Mutating a nanobody against a Bacteroidales recombinase family protein

The target is a recombinase family protein from Bacteroidales: MKGAIYSRVSTEQQDYSKQTNELKDYAKRNGIEVVYVFEEKESGFNNNRPEFEKLRKLTKQDIDIILVWEISRISRRAIYLQQQVQEFTDKGICIYAKKDGFSYHK

The starting nanobody, numbered sequentially rather than by an antibody scheme: EVQLVESGGGLVQAGESLRLSCAASGSISDALIVGWYRQPPGKQREGVAAILSNGLPFYAESVKGRFAISKANAKNTVYLQMNSLRPEDTAVYYCKVEKDGRDYWGQGTQVTVSS

Folding the sequences together gives this model.
């Protein structure tokens, strides 16, 4: 099982290093091979996020699962969040939000 | 500001069902996400279920197939139908609404499942 980590902070807080490390540890414990790590300092209300756009280009051939700390790391805008979650899940890519233990899939 | 009030908790036996309700004082149709969380005795609060603005539901693995989240936007209410309850589901259940960059939490409702 191949995975990508996406970590985002809206300021220069140190918690995306914690996010990334926690998600790598989760992936190791669960047999997930981390093939991409995307780290970004952008507002969750901003739709123009270069590292996220790289993530959006991935397909089911590239990865099976996306690991985030919580689902709002994908977006804090309701319309964009639902569009992005639907886009990934329509591709057969699962999203796991570690903080809450949620798996977002079809 | 959104105020949330949970109801429907109680004491039940394993295998029984409960339905939780969360009444919001304001609109939840435009919330980023609405969800249910629980805090088992002596443990950290954990996510149970969430529903996106378009009605797409998501579940923790431990409750998939047993719990169902729904919302009634016209009533500003979110529900959690809990079937096939287990003692491990014993917890205080909290409703959360994430809206306008803020998190709003209810005060919680106790669910106790005896074997």
């Amino acid at each position: 099982m191949k995975g990508a980590i996406y970590s985002r902070v809206s300021t220069e807080q140190q918690d995306y290093s914690k996010q990334t490390n926690e998600l790598k540890d989760y992936a190791k414990r669960n047999g997930i091979e981390v093939v991409y790590v995307f780290e970004e300092k952008e507002s969750g209300f901003n739709n123009n996020r270069p590292e996220f756009e790289k993530l959006r280009k991935l397909t089911k051939q590239d990865i099976d699962i996306i690991l985030v700390w919580e689902i709002s790391r994908i977006s804090r805008r309701a319309i964009y969040l639902q569009q992005q979650v639907q886009e990934f899940t329509d591709k057969g890519i699962c999203i796991y939000a570690k903080k809450d233990g949620f798996s977002y899939h079809k | 500001e959104v105020q949330l009030v949970e109801s429907g908790g109680g004491l039940v036996q394993a295998g029984e069902s409960l339905r939780l309700s969360c009444a919001a004082s304001g609109s939840i149709s435009d919330a980023l996400i609405v969800g249910w969380y629980r805090q088992p005795p002596g443990k950290q609060r954990e996510g149970v279920a969430a529903i996106l603005s378009n009605g797409l539901p998501f579940y923790a693995e431990s409750v998939k197939g047993r719990f169902a989240i729904s919302k009634a936007n016209a009533k500003n209410t979110v529900y959690l139908q809990m079937n096939s309850l287990r003692p491990e589901d014993t917890a205080v259940y909290y409703c959360k609404v994430e809206k306008d960059g803020r998190d709003y939490w209810g005060q919680g409702t106790q669910v106790t499942v005896s074997s």

Every structure and binding effect described here is a computed prediction, not a measurement.

Compared with the starting design, does the N54D/F58Y variant bind the target better?

Prediction: Yes, binding improves, and this becomes the running best. In the binder's CDR2, F58 rests against target V85 and Y104; tyrosine keeps both and also reaches T89 and F102. D54 gives up the backbone hydrogen bond that N54 makes to target Q82. The broader aromatic contact may outweigh that loss, though the two mutations are not tested separately.

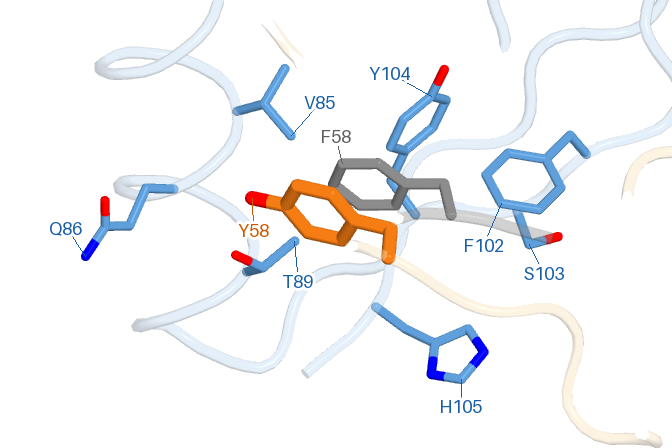
F58Y near target V85, T89, F102 and Y104, with the old side chain gray, the new one orange and target residues blue. Each close-up shows one of several predicted models, with close polar atoms joined by dashes; some don't hold up in repeat predictions, and the text doesn't count them.

Is I33Q, in CDR1, favourable or unfavourable for binding?

Prediction: Favourable, so it is carried forward. Isoleucine touches target I71, whereas glutamine hydrogen-bonds to target Y104. The binder's framework G47 also gains a backbone-to-backbone hydrogen bond with target G101. An amide seems to suit this spot beside a tyrosine.

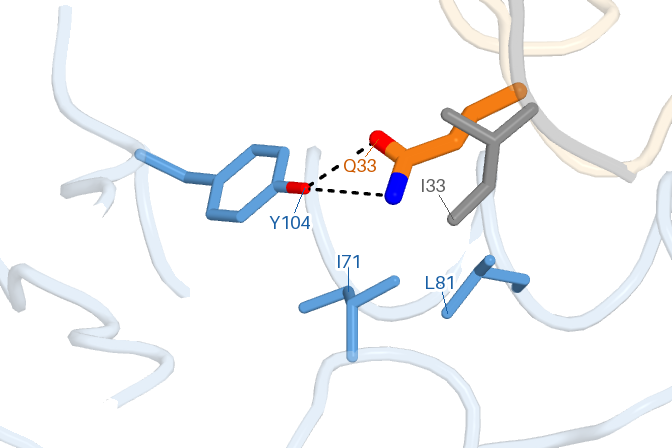
I33Q among target I71, L81 and Y104.

Is Q33M/D54Y harmful or helpful?

Prediction: Harmful, apparently, and the running best stands. Methionine cannot replace glutamine's hydrogen bond and only grazes target Y104, while Y54 contacts target I79 instead of Q82. The binder's G47 also loses its backbone bond. The missing hydrogen bonds are a plausible cause, but either mutation could be responsible.

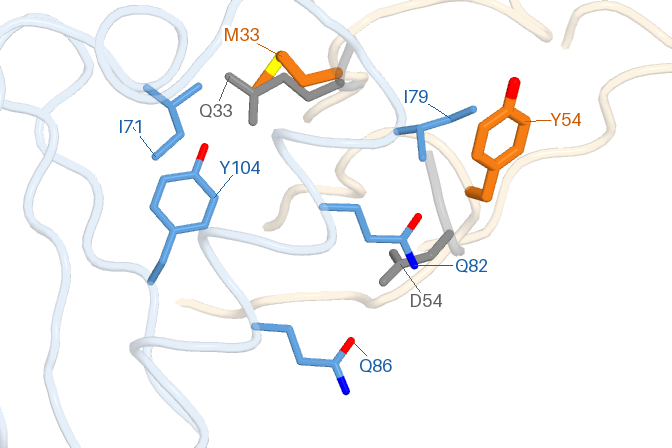
Q33M and D54Y with target I79, Q82 and Y104.

Does K96Y, in CDR3, improve recognition of the target?

Prediction: No, recognition worsens greatly. K96 forms a salt bridge with target D100, and with tyrosine there the binder cannot be placed reliably on the target. Lost charge and added bulk may both matter. Lysine stays.

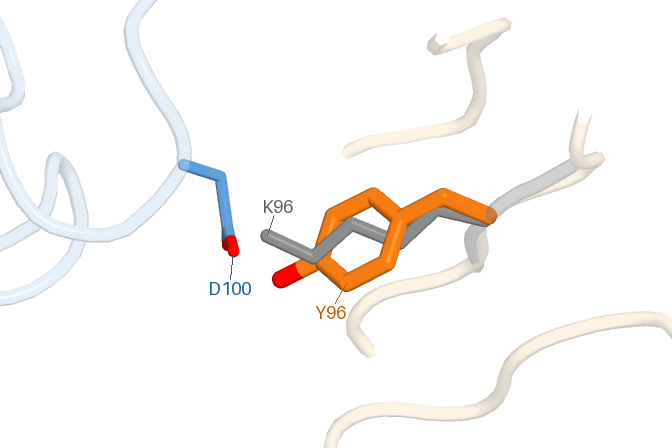
K96Y beside target D100, with the variant laid onto the earlier design's pose.

What affinity change is expected for L32I/D103P?

Prediction: A decrease, so neither is kept. In CDR1, L32 lies against target S72, R76, A78 and L81; isoleucine, branching closer to the backbone, reaches only the last two. In CDR3, proline removes D103's salt bridge with target K99, along with its nearness to the like-charged E70 and D100. Either lost contact could contribute.

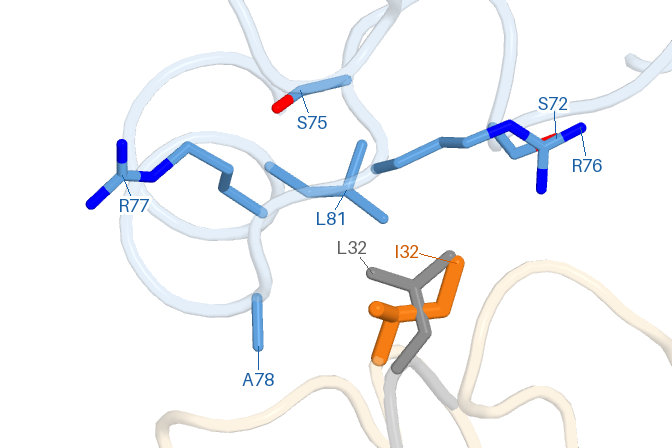
L32I with target S72, R76, A78 and L81.

True or false: with L52I, the nanobody no longer binds as well as the running best?

Prediction: False; it binds better, and this is the new running best. In CDR2, leucine touches Q82 and V85 on a target helix, while isoleucine adds target L81 and Y104. The binder's Q33 also settles against Y104, although S53 and E98 each lose a hydrogen bond. The two side chains are the same size, so the gain probably comes from shape.

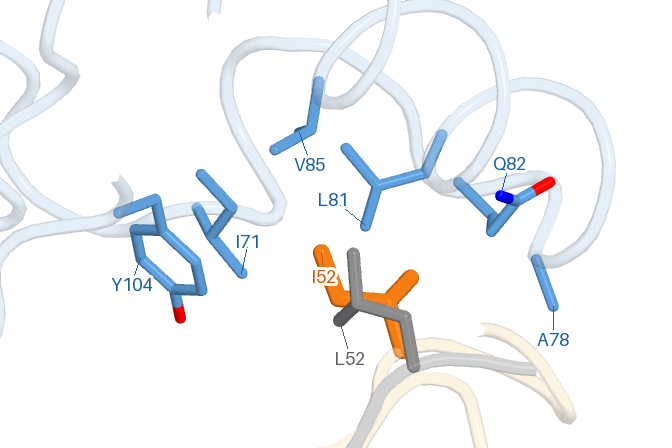
L52I among target L81, Q82, V85 and Y104.

Against the running best, does Y58R/Y59I improve binding?

Prediction: No, binding declines, and both tyrosines stay. R58 hydrogen-bonds to target Q86, T89 and the H105 backbone, and the backbone of I59 also bonds to H105. Arginine still lies along target F102 and Y104 but loses V85. The new polar bonds may not repay the loss of the ring's fit, though Y59I could share the blame.

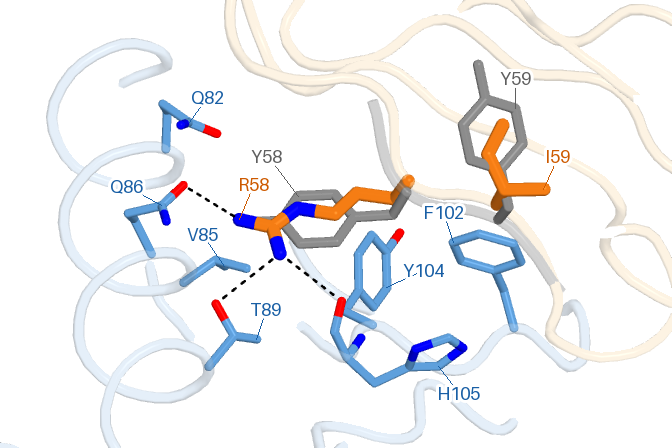
Y58R and Y59I with target V85, Q86, T89 and H105.

Would K96E be favourable or unfavourable?

Prediction: Unfavourable, and it is dropped. Glutamate cannot form lysine's salt bridge with target D100 and finds no lasting partner. The binder's D103 also loses its bridge to target K99. An acidic target residue presumably favors a positive neighbour.

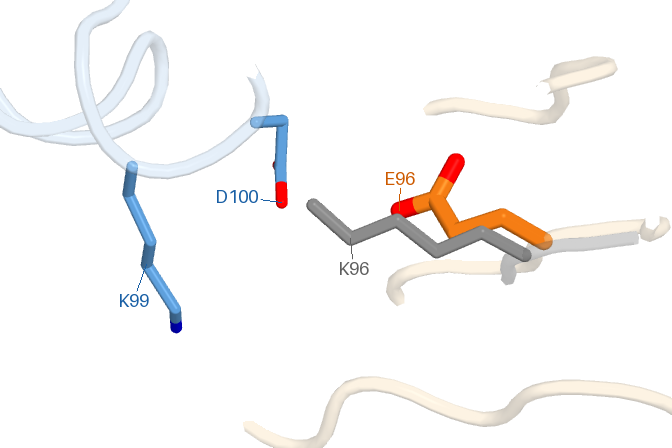
K96E near target K99 and D100.

Does Y58Q/D103T help or harm?

Prediction: It harms, apparently by a lot, and is set aside. Q58 still touches target F102 and Y104 and bonds to the H105 backbone, but loses V85 and T89. T103 forfeits the salt bridge to target K99, and the binder's G47 switches its backbone bond from target G101 to D100. Losses at the two sites may add up.

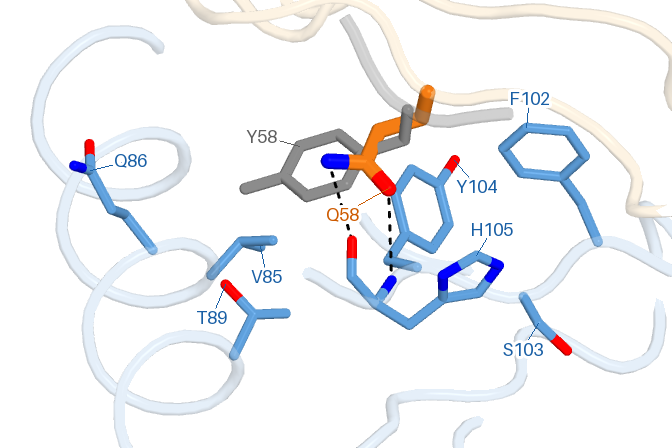
Y58Q with target V85, T89, F102, Y104 and H105.

Does I52L/Y58T confer better recognition?

Prediction: No, recognition is much worse, and the running best holds. Returning to leucine undoes an earlier gain, here trading target Q82 for I71. The small T58 bonds to the backbone of target S103 but no longer reaches V85, T89 or H105. Both mutations probably cost something.

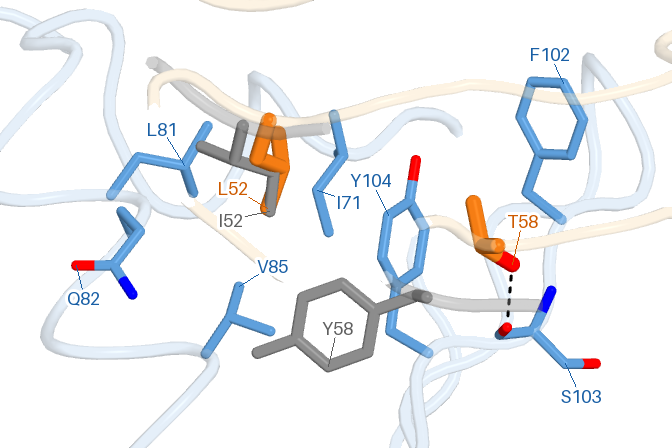
I52L and Y58T with target I71, Q82, V85, S103 and Y104.

What should happen to affinity with I52T?

Prediction: A large decrease, so isoleucine remains. Of target L81, Q82, V85 and Y104, threonine keeps only L81, and the binder's G47 loses its bond to target G101. Threonine branches like isoleucine but is smaller and polar, which suggests that this site needs nonpolar bulk as well as shape.

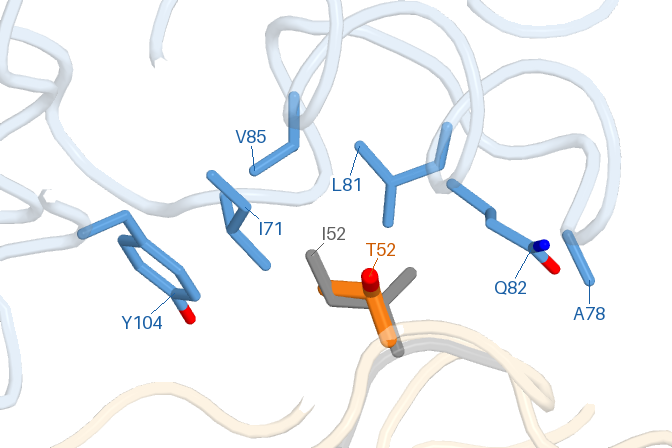
I52T among target L81, Q82, V85 and Y104.

True or false: I52T/S53Q binds less well than the running best?

Prediction: True, far less well, and it is not kept. T52 now hydrogen-bonds to target Q82 but leaves L81, V85 and Y104. Q53 touches target A78 just as serine does, and seems to offer little in return for the lost hydrophobic contact.

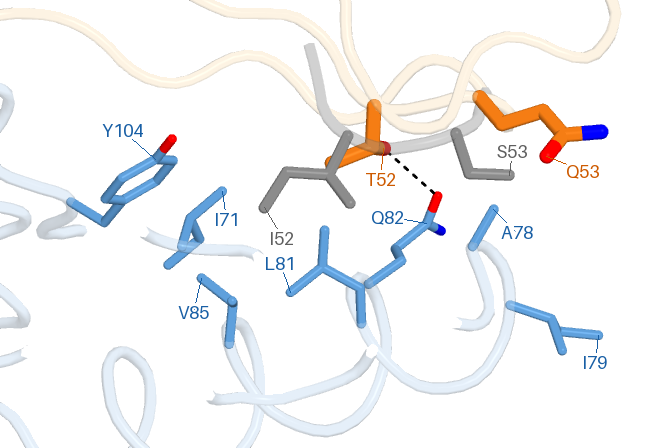
I52T and S53Q with target A78, L81, Q82, V85 and Y104.

Is A50W/I52W helpful or harmful?

Prediction: Very harmful, apparently, so both are discarded. In the running best, CDR2's A50 sits against target F102, and I52 fits between the target's helix and Y104. The variant has no trustworthy bound arrangement to inspect, but two tryptophans may simply be too large for the space.

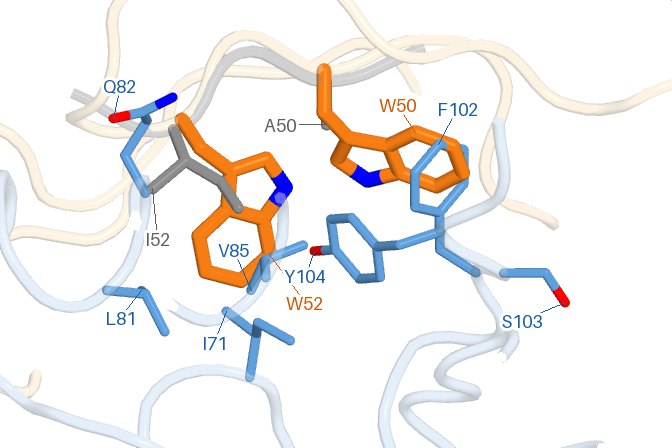
A50W and I52W near target V85, F102 and Y104, with the variant laid onto the earlier design's pose.

Does K96R improve recognition?

Prediction: No; recognition is about the same, and the running best keeps lysine. Arginine preserves the salt bridge with target D100. Nearby, the binder's Q33 and Y37 gain hydrogen bonds to D100, while its D103 loses the bridge to target K99. Beside the tyrosine and glutamate variants, this suggests that positive charge is what matters at position 96.

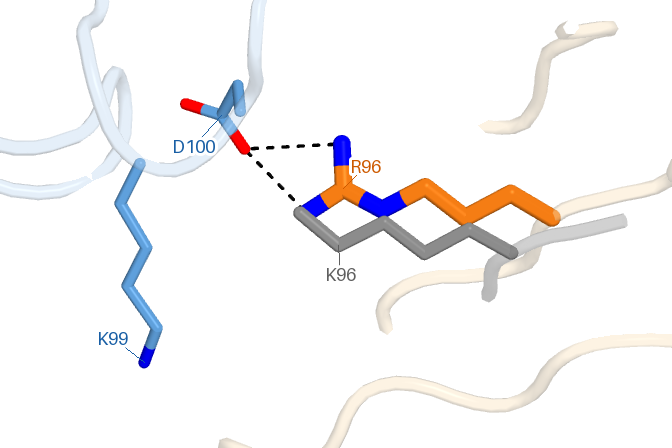
K96R near target K99 and D100.

Does the G55V/Y58L variant bind better than the running best?

Prediction: No, binding declines, and the pair is dropped. In CDR2, valine makes fuller contact with target Q82 than glycine does. L58 retains target F102, Y104 and H105 but loses V85 and T89. Leucine may be too short to span this patch, though replacing a flexible glycine could carry its own cost.

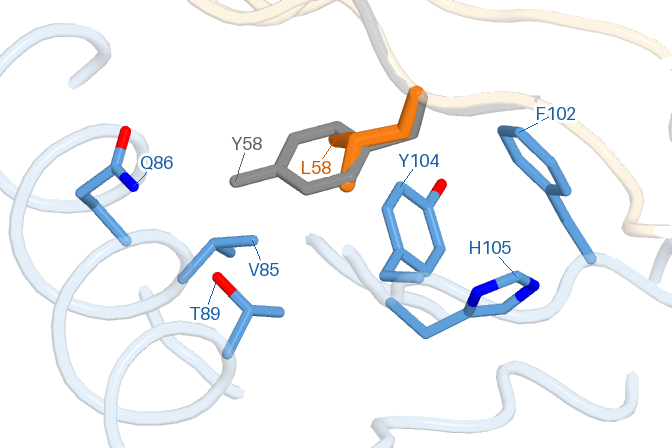
Y58L with target V85, T89, F102, Y104 and H105.

Is I52Q/K96N favourable or unfavourable for binding?

Prediction: Strongly unfavourable, leaving the running best unchanged. No dependable model of the complex emerges, so any explanation rests on the old contacts. Glutamine brings a polar group to the hydrophobic patch around target L81 and V85, and neutral asparagine cannot form a salt bridge with target D100.

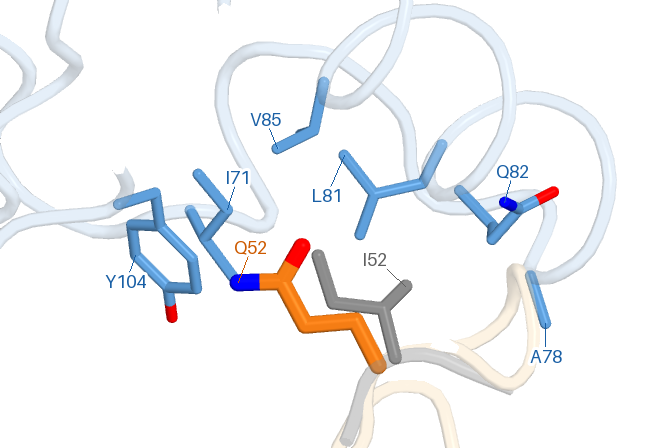
I52Q near target L81, Q82, V85 and Y104, with the variant laid onto the earlier design's pose.

The best design overall carries I33Q/L52I/N54D/F58Y. Its interface is modelled with confidence, and it is predicted to bind far better than the start: EVQLVESGGGLVQAGESLRLSCAASGSISDALQVGWYRQPPGKQREGVAAIISDGLPYYAESVKGRFAISKANAKNTVYLQMNSLRPEDTAVYYCKVEKDGRDYWGQGTQVTVSS

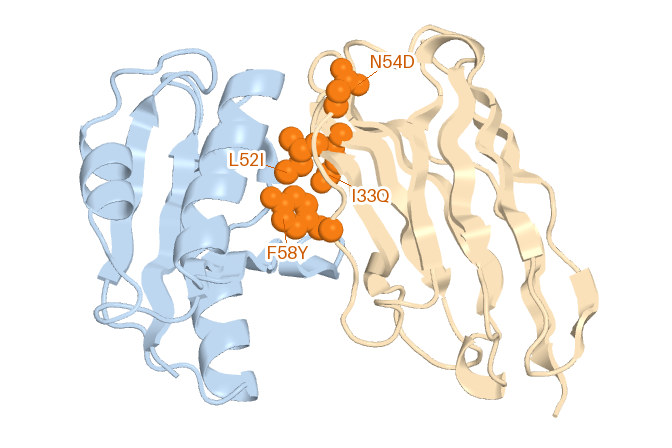
The whole final complex, with the target pale blue, the binder pale orange and side chains that differ from the start as orange spheres.

So what does this target want from a binder? The predictions favor a close, largely hydrophobic fit from CDR2 across the target's helix and neighbouring strand. At binder position 52, isoleucine does best against target L81, Q82, V85 and Y104. At 58, tyrosine spans target V85, T89, F102, Y104 and H105; every variant replacing it fares worse, although each carries a second mutation.

Around that core, the predictions favor glutamine at 33, hydrogen-bonded to target Y104, and lysine or arginine at 96, paired with target D100. The binder's L32, A50 and D103 also look worth keeping, on the weaker evidence of paired mutations. The changes to avoid appear to be polar side chains at 52, tryptophans at 50 and 52 together, loss of the ring at 58 even in exchange for hydrogen bonds, and loss of the positive charge at 96.